The target is a flavodoxin domain-containing protein from Caldicellulosiruptor.

Target sequence: MKTLVVVYSLTGNSRKVGETLAGILGCDVVEIKENVKRKGIIWFFKSGYEALTKKIVPIEDINIDFSQFDRVLIVCPIWAGNLPSPVRSFLNKYLDKIKDIGFVFTLTSDEKVKVEKVFEKDFKRKAFDSISICAAKVRCNIFEDEIKKFADKIRV

Starting minibinder sequence: DDPLKDYSKKRIRKIASQMFRASAGFDPKDRRKLRKLYNKVMNADDVKEARRLFKKYLELFFKYADKWEANQ

Predicted starting complex, target first:
Amino acid sequence: MKTLVVVYSLTGNSRKVGETLAGILGCDVVEIKENVKRKGIIWFFKSGYEALTKKIVPIEDINIDFSQFDRVLIVCPIWAGNLPSPVRSFLNKYLDKIKDIGFVFTLTSDEKVKVEKVFEKDFKRKAFDSISICAAKVRCNIFEDEIKKFADKIRV
Amino acid sequence: DDPLKDYSKKRIRKIASQMFRASAGFDPKDRRKLRKLYNKVMNADDVKEARRLFKKYLELFFKYADKWEANQ
């Protein structure tokens, strides 16, 4: 089983989770990068609007043959009940090369939308698994048991 | 499909208010136009009307935000 962790992180929470997950699984991490900084309150609202309206945004090319992996795990926040626009751009560009895909979302405790279902509807693909981790737990470093349980679940 | 189909009036009003406060630095003429639409959003009783007005508000907001950013 060859796995790749792909991270999109704006504030560092998803990066921390992605690195922890990859360490447990013994696999590589790649980040989705873009050329905008998304800083400030106006960018906060623009990011939400892009996610809500399912915008495709520029991202840096990732020079990896994704077909070499049996599974890819996307680790990212949730924006406005949706995938972040850079993650949507990643999927638009690379999903057809990905054999199997799963998700780890970082979210606020009041998020009610199951974003893996948004993915499945929009991209006509089933995720093999999905988990959500409260961002407050990530900031306080009390998330690791949840990630270890998930890693143990998906190894089999 | 309508991206706002699940938005309540309460959620729309909360977001519109937060965005309007963030617009304090916009060109005053632009902000006056935004305020007019903002007031319509805040006073809409019908949720479908609130969603329709909020779509217009979002479009106008980012038009003026882009103008504001270009002048920074």

All structures and changes in binding described here come from prediction, not from measurement.

## Mutant 1: L4Q

The starting design is the first template. Its loop residue L4, replaced here by glutamine, only grazes the target's L52. The mutant is a far poorer predicted binder, and no reliable complex emerges. So light a contact hardly explains the loss, though leucine may help hold the loop in shape.

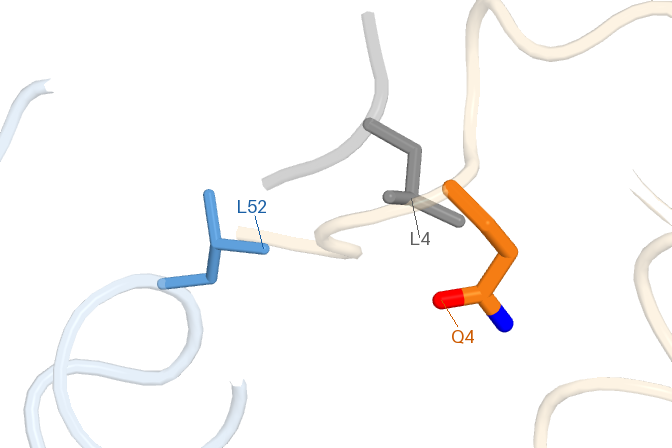
L4Q near the target's L52, with the old side chain gray, the new one orange and target residues blue. Each close-up shows one of several predicted models, with close polar atoms joined by dashes; a bond that most other predictions lack is treated as absent in the text.

## Mutant 2: L58I

L58, in the binder's third helix, rests against the target's Y49. Isoleucine here gives a poorer predicted binder. The contact with Y49 survives, so the cause may be shape: isoleucine branches close to the backbone, which restricts its packing and suits a helix less well.

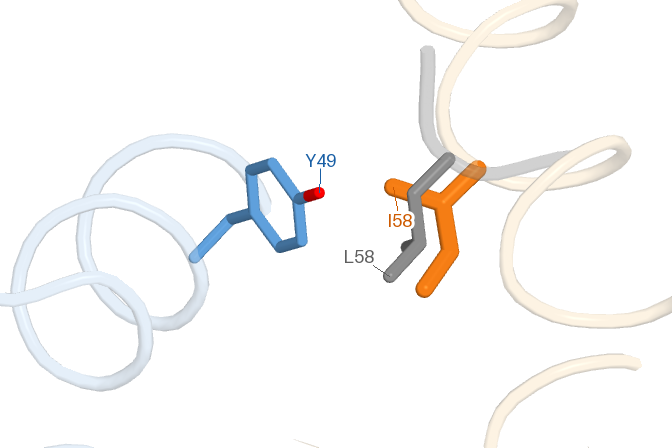
L58I beside the target's Y49.

## Mutant 3: Y57F

This substitution removes the hydroxyl from Y57, a helix 3 residue with no lasting target contact. Predicted binding is essentially unchanged, and the template stays. Phenylalanine also makes no steady contact, so the hydroxyl appears to matter little.

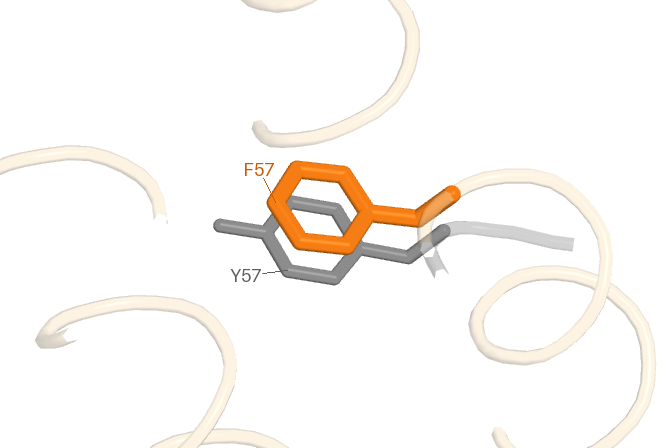
Y57F, with no target residue near enough to be drawn.

## Mutant 4: P3W+L58V+F61V

The binder's loop residue P3 lies against the target's L52, while L58 and F61 in helix 3 meet Y49 and I42. The triple mutant is a much poorer predicted binder, with no dependable placement on the target. The valines remove hydrophobic bulk and tryptophan replaces a rigid proline, but their effects cannot be separated.

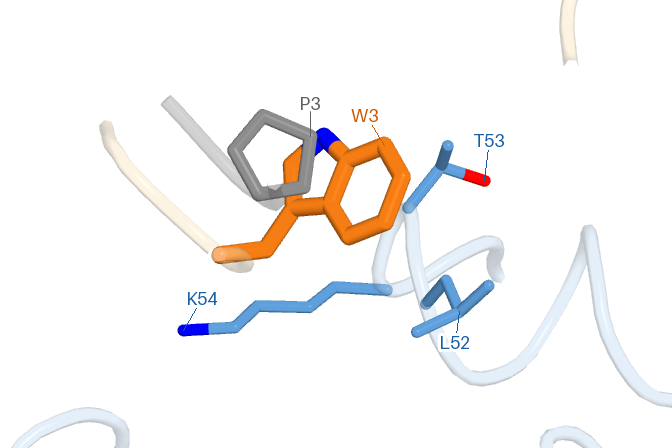
P3W with the target's L52, T53 and K54.

## Mutant 5: E59M

E59, in helix 3, just brushes the target's Y49. With methionine in its place, the design is a far poorer predicted binder. The model finds no convincing bound arrangement, and the faint original contact does not explain why.

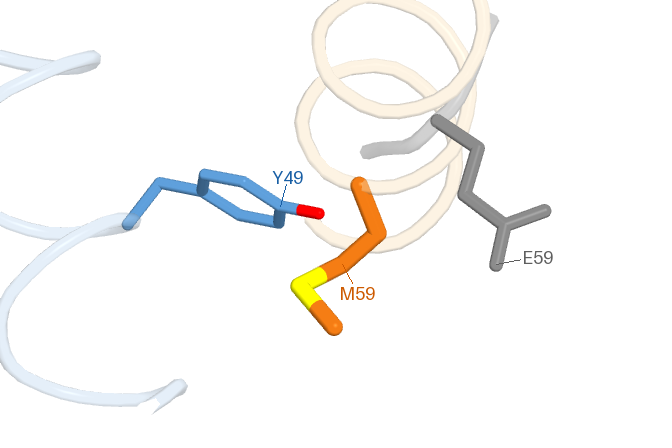
E59M next to the target's Y49.

## Mutant 6: P3E+A65R+E69W

Besides P3, which sits on the target's L52, this mutant alters two helix 3 residues: A65 skims the target's I42, and E69 skims I42 and W43. The result is a much poorer predicted binder whose position on the target is uncertain. Charges beside hydrophobic residues or crowding by the larger side chains could be responsible.

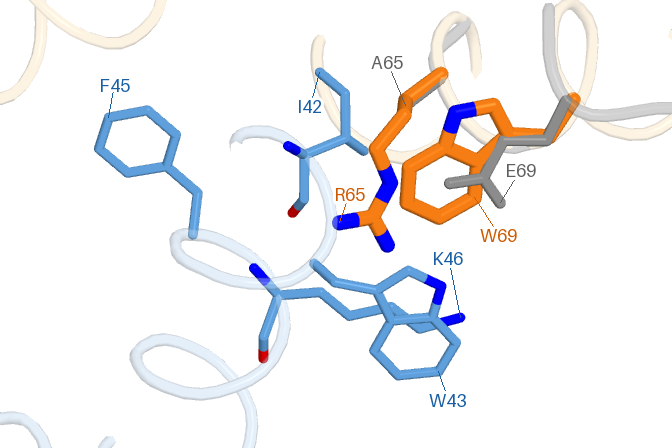
A65R and E69W laid onto the template's pose, with the target's I42, W43, F45 and K46.

## Mutant 7: P3L+L58W+E59I

In the template, P3 meets the target's L52, L58 presses on its Y49, and E59 lightly touches the same tyrosine. Together these substitutions make a far poorer predicted binder.

The binder shifts on the target. W58 hydrogen-bonds to the backbone of F45 and packs against F45, G48 and L52, while I59 meets Y49 and L3 reaches A80. The binder's L4 and Y7 pick up F45 and its I15 picks up I41, but Y7 leaves L52, Q18 leaves F45 and A22 leaves I41. The bulky tryptophan may force this rearrangement, though it is not tested alone. New contacts need not make up for displaced ones.

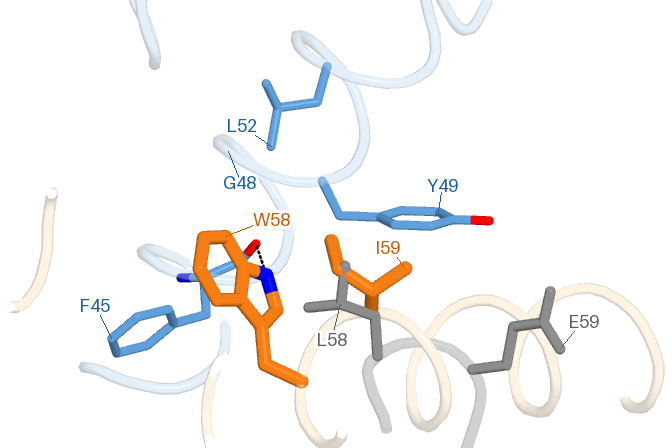
L58W and E59I with the target's F45, G48, Y49 and L52.

## Mutant 8: F26I

F26, in the loop after the binder's first helix, leans on the target's I42. The isoleucine mutant is a poorer predicted binder. I26 has no steady target contact, probably because its shorter side chain cannot span the gap.

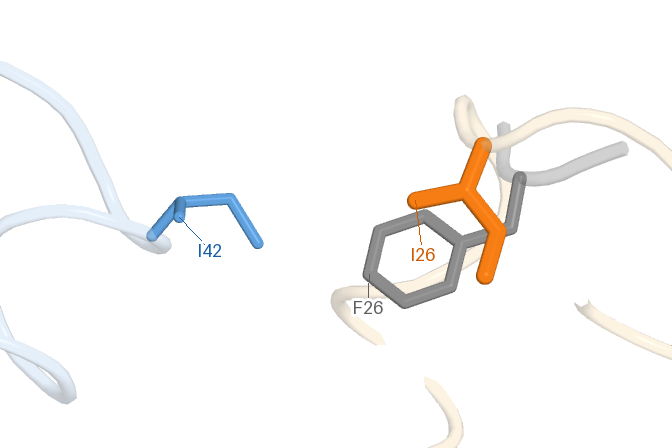
F26I near the target's I42.

## Mutant 9: K14R+L58M+F62M

K14, in helix 1, has no regular partner on the target. In helix 3, L58 contacts the target's Y49, and F62 contacts F45, K46 and Y49. This combination is a better predicted binder and becomes the template.

R14 remains without a steady contact. M58 reaches L52 as well as Y49, and M62 keeps K46 and Y49 but gives up F45. The binder's F61 moves from I42 to F45, and its E69 forms a salt bridge with K46. Flexible, unbranched methionines plausibly mold to this surface, although no single substitution can be credited.

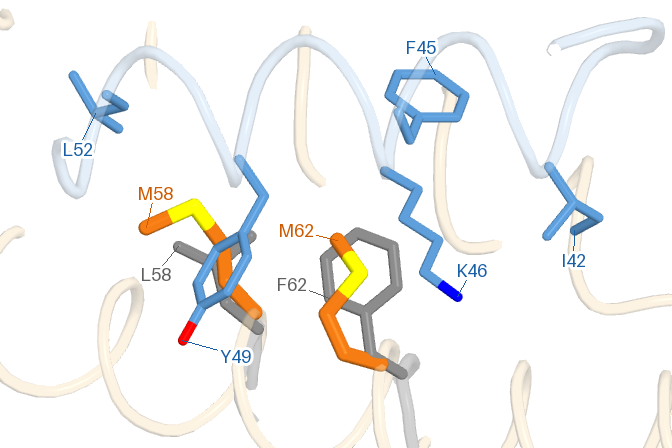
F62M and L58M with the target's I42, F45, K46, Y49 and L52.

## Mutant 10: A22D

A22, in helix 1, nestles against the target's I41 and F45. Aspartate yields a far poorer predicted binder, for which no trustworthy complex is found. A carboxylate there would probably have to shed water with no polar partner to compensate.

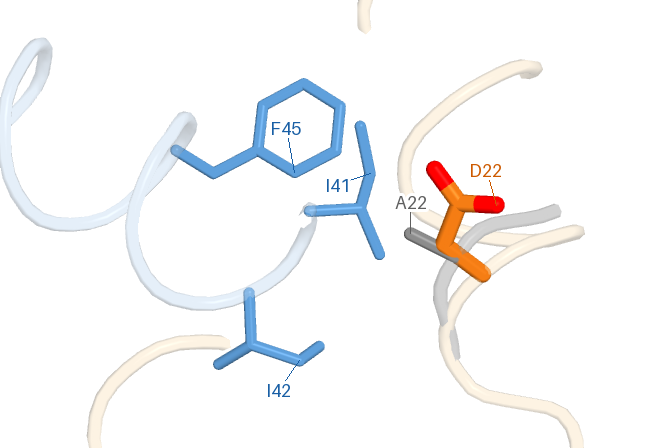
A22D with the target's I41, I42 and F45.

## Mutant 11: D1E+L4F+E59D

In this template, D1 in the opening loop makes no steady target contact, L4 grazes the target's L52, and E59 grazes Y49. The mutant is a poorer predicted binder. E1 comes just within reach of K121, F4 packs against Y49, and D59 hydrogen-bonds to Y49. However, the binder's Y7 and M58 both lose L52, which may outweigh those gains.

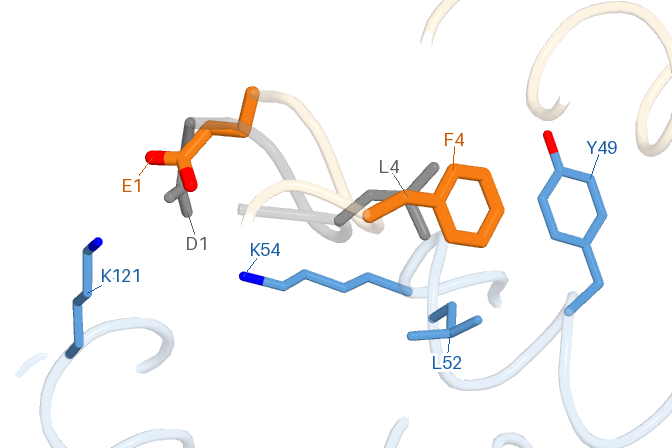
L4F and D1E with the target's Y49, L52, K54 and K121.

## Mutant 12: E59Y

Tyrosine now replaces E59, at the fringe of the target's Y49. A poorer predicted binder results. Y59 touches Y49 just as lightly, and the binder's M62 regains F45, so the contacts do not account for the decline.

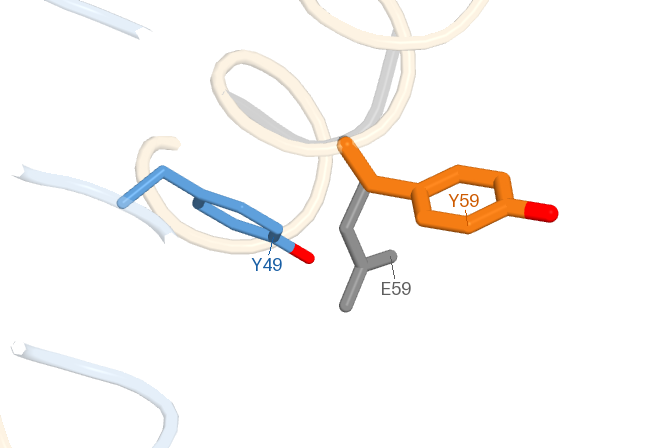
E59Y beside the target's Y49.

## Mutant 13: K55M

K55 lies in helix 3 and has no consistent contact with the target. Methionine makes this a better predicted binder, and the substitution is carried forward. M55 packs against the target's T53. Its uncharged side chain likely covers the threonine's methyl group, extending the hydrophobic interface.

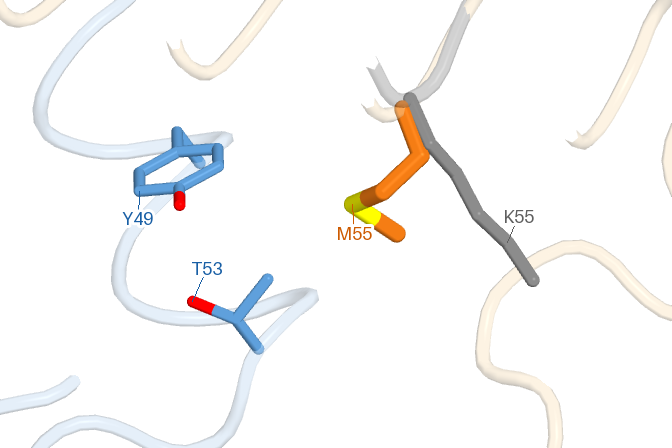
K55M with the target's Y49 and T53.

## Mutant 14: E69L

In the current template, E69 packs against and hydrogen-bonds to the target's W43, and forms a salt bridge with K46. The leucine mutant is a better predicted binder and takes over as template. L69 gives up the polar interactions and packs against I42 and W43. Exposed polar pairs compete with water, so covering these hydrophobic residues is probably worth more.

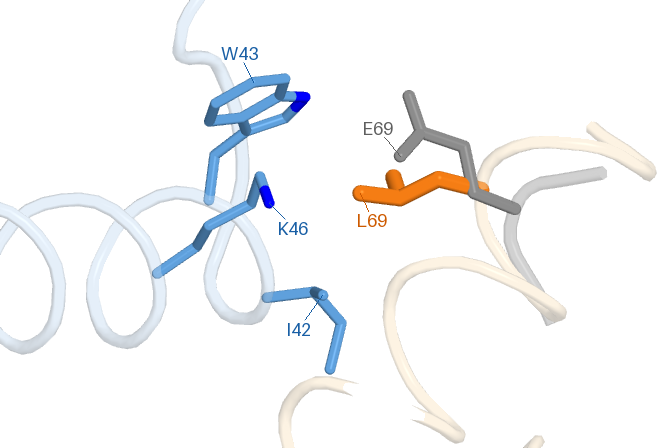
E69L with the target's I42, W43 and K46.

## Mutant 15: F26M

The binder's F26, still resting on the target's I42, is changed to methionine. The mutant is neither a better nor a poorer predicted binder, and phenylalanine is kept. M26 only brushes I42, but its length may preserve enough of the contact that isoleucine loses.

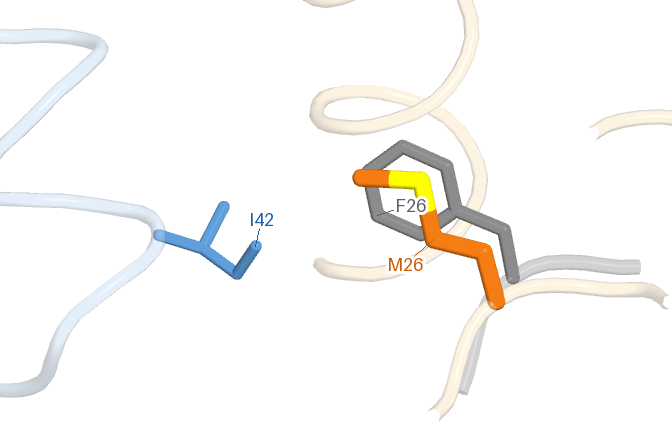
F26M near the target's I42.

## Mutant 16: L69I

L69 covers the target's I42 and W43. Swapping it for isoleucine leaves predicted binding about level, so leucine stays. I69 meets the same residues, suggesting that this position tolerates branching better than position 58.

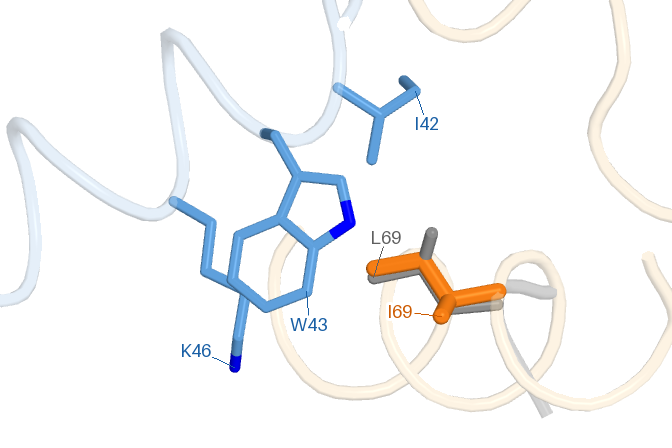
L69I with the target's I42, W43 and K46.

## Mutant 17: M58R

The binder's M58 lies across the target's Y49 and L52. With arginine there, the mutant is a far poorer predicted binder and has no well-defined bound position. Arginine is also long and flexible, but it would likely bury a charge in a hydrophobic contact.

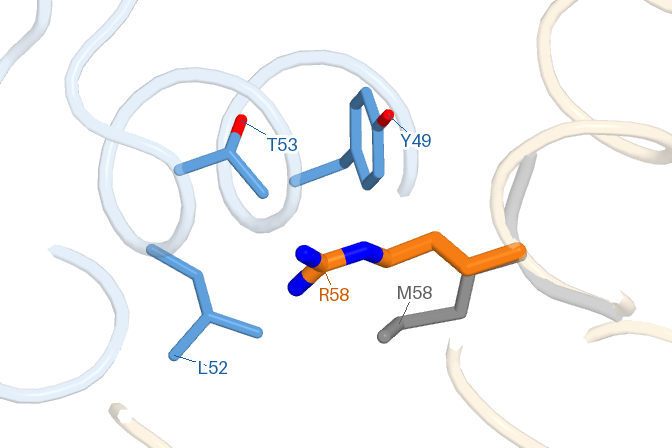
M58R laid onto the template's pose, with the target's Y49, L52 and T53.

## The final design and the target's preferences

The best design is mutant 14, which carries K14R+K55M+L58M+F62M+E69L. It is a far better predicted binder than the start, and its interface is modelled with confidence.

Final sequence: DDPLKDYSKKRIRRIASQMFRASAGFDPKDRRKLRKLYNKVMNADDVKEARRLFMKYMELFMKYADKWLANQ

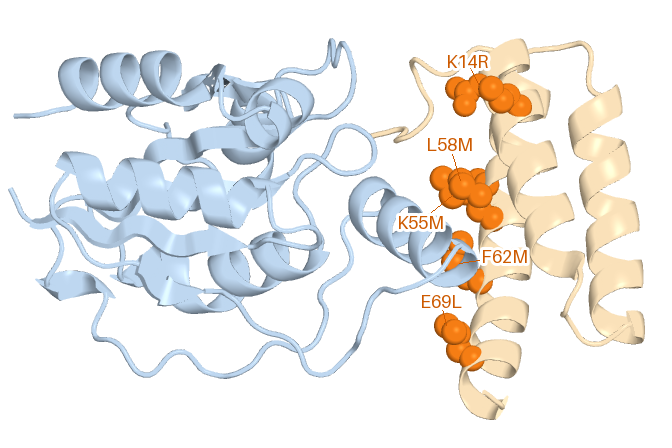
The final complex, with the target pale blue, the binder pale orange and the side chains that differ from the start as orange spheres.

The predictions favor hydrophobic coverage of the target's helical surface from I41 to T53. Binder helix 3 supplies much of it: M55 on T53, M58 on Y49 and L52, F61 on F45, M62 on F45, K46 and Y49, W68 on I42, and L69 on I42 and W43. In helix 1, Q18 and M19 meet F45, and the small A22 fits against I41 and F45. From the loops, P3 and Y7 cover L52 and F26 reaches I42. The binder's D1 and D66 add salt bridges to K121 and K46, though neither is tested alone.

Methionine is favored at 55 and, as a jointly introduced pair, at 58 and 62. Position 69 takes leucine or isoleucine, and 26 suits a long nonpolar side chain such as phenylalanine or methionine. The predictions argue against aspartate at 22, isoleucine at 26 or 58, and arginine at 58. They also favor keeping P3, L4 and E59, the last packing against Y49 in the final complex: every mutant that alters any of them, alone or in combination, is a poorer predicted binder.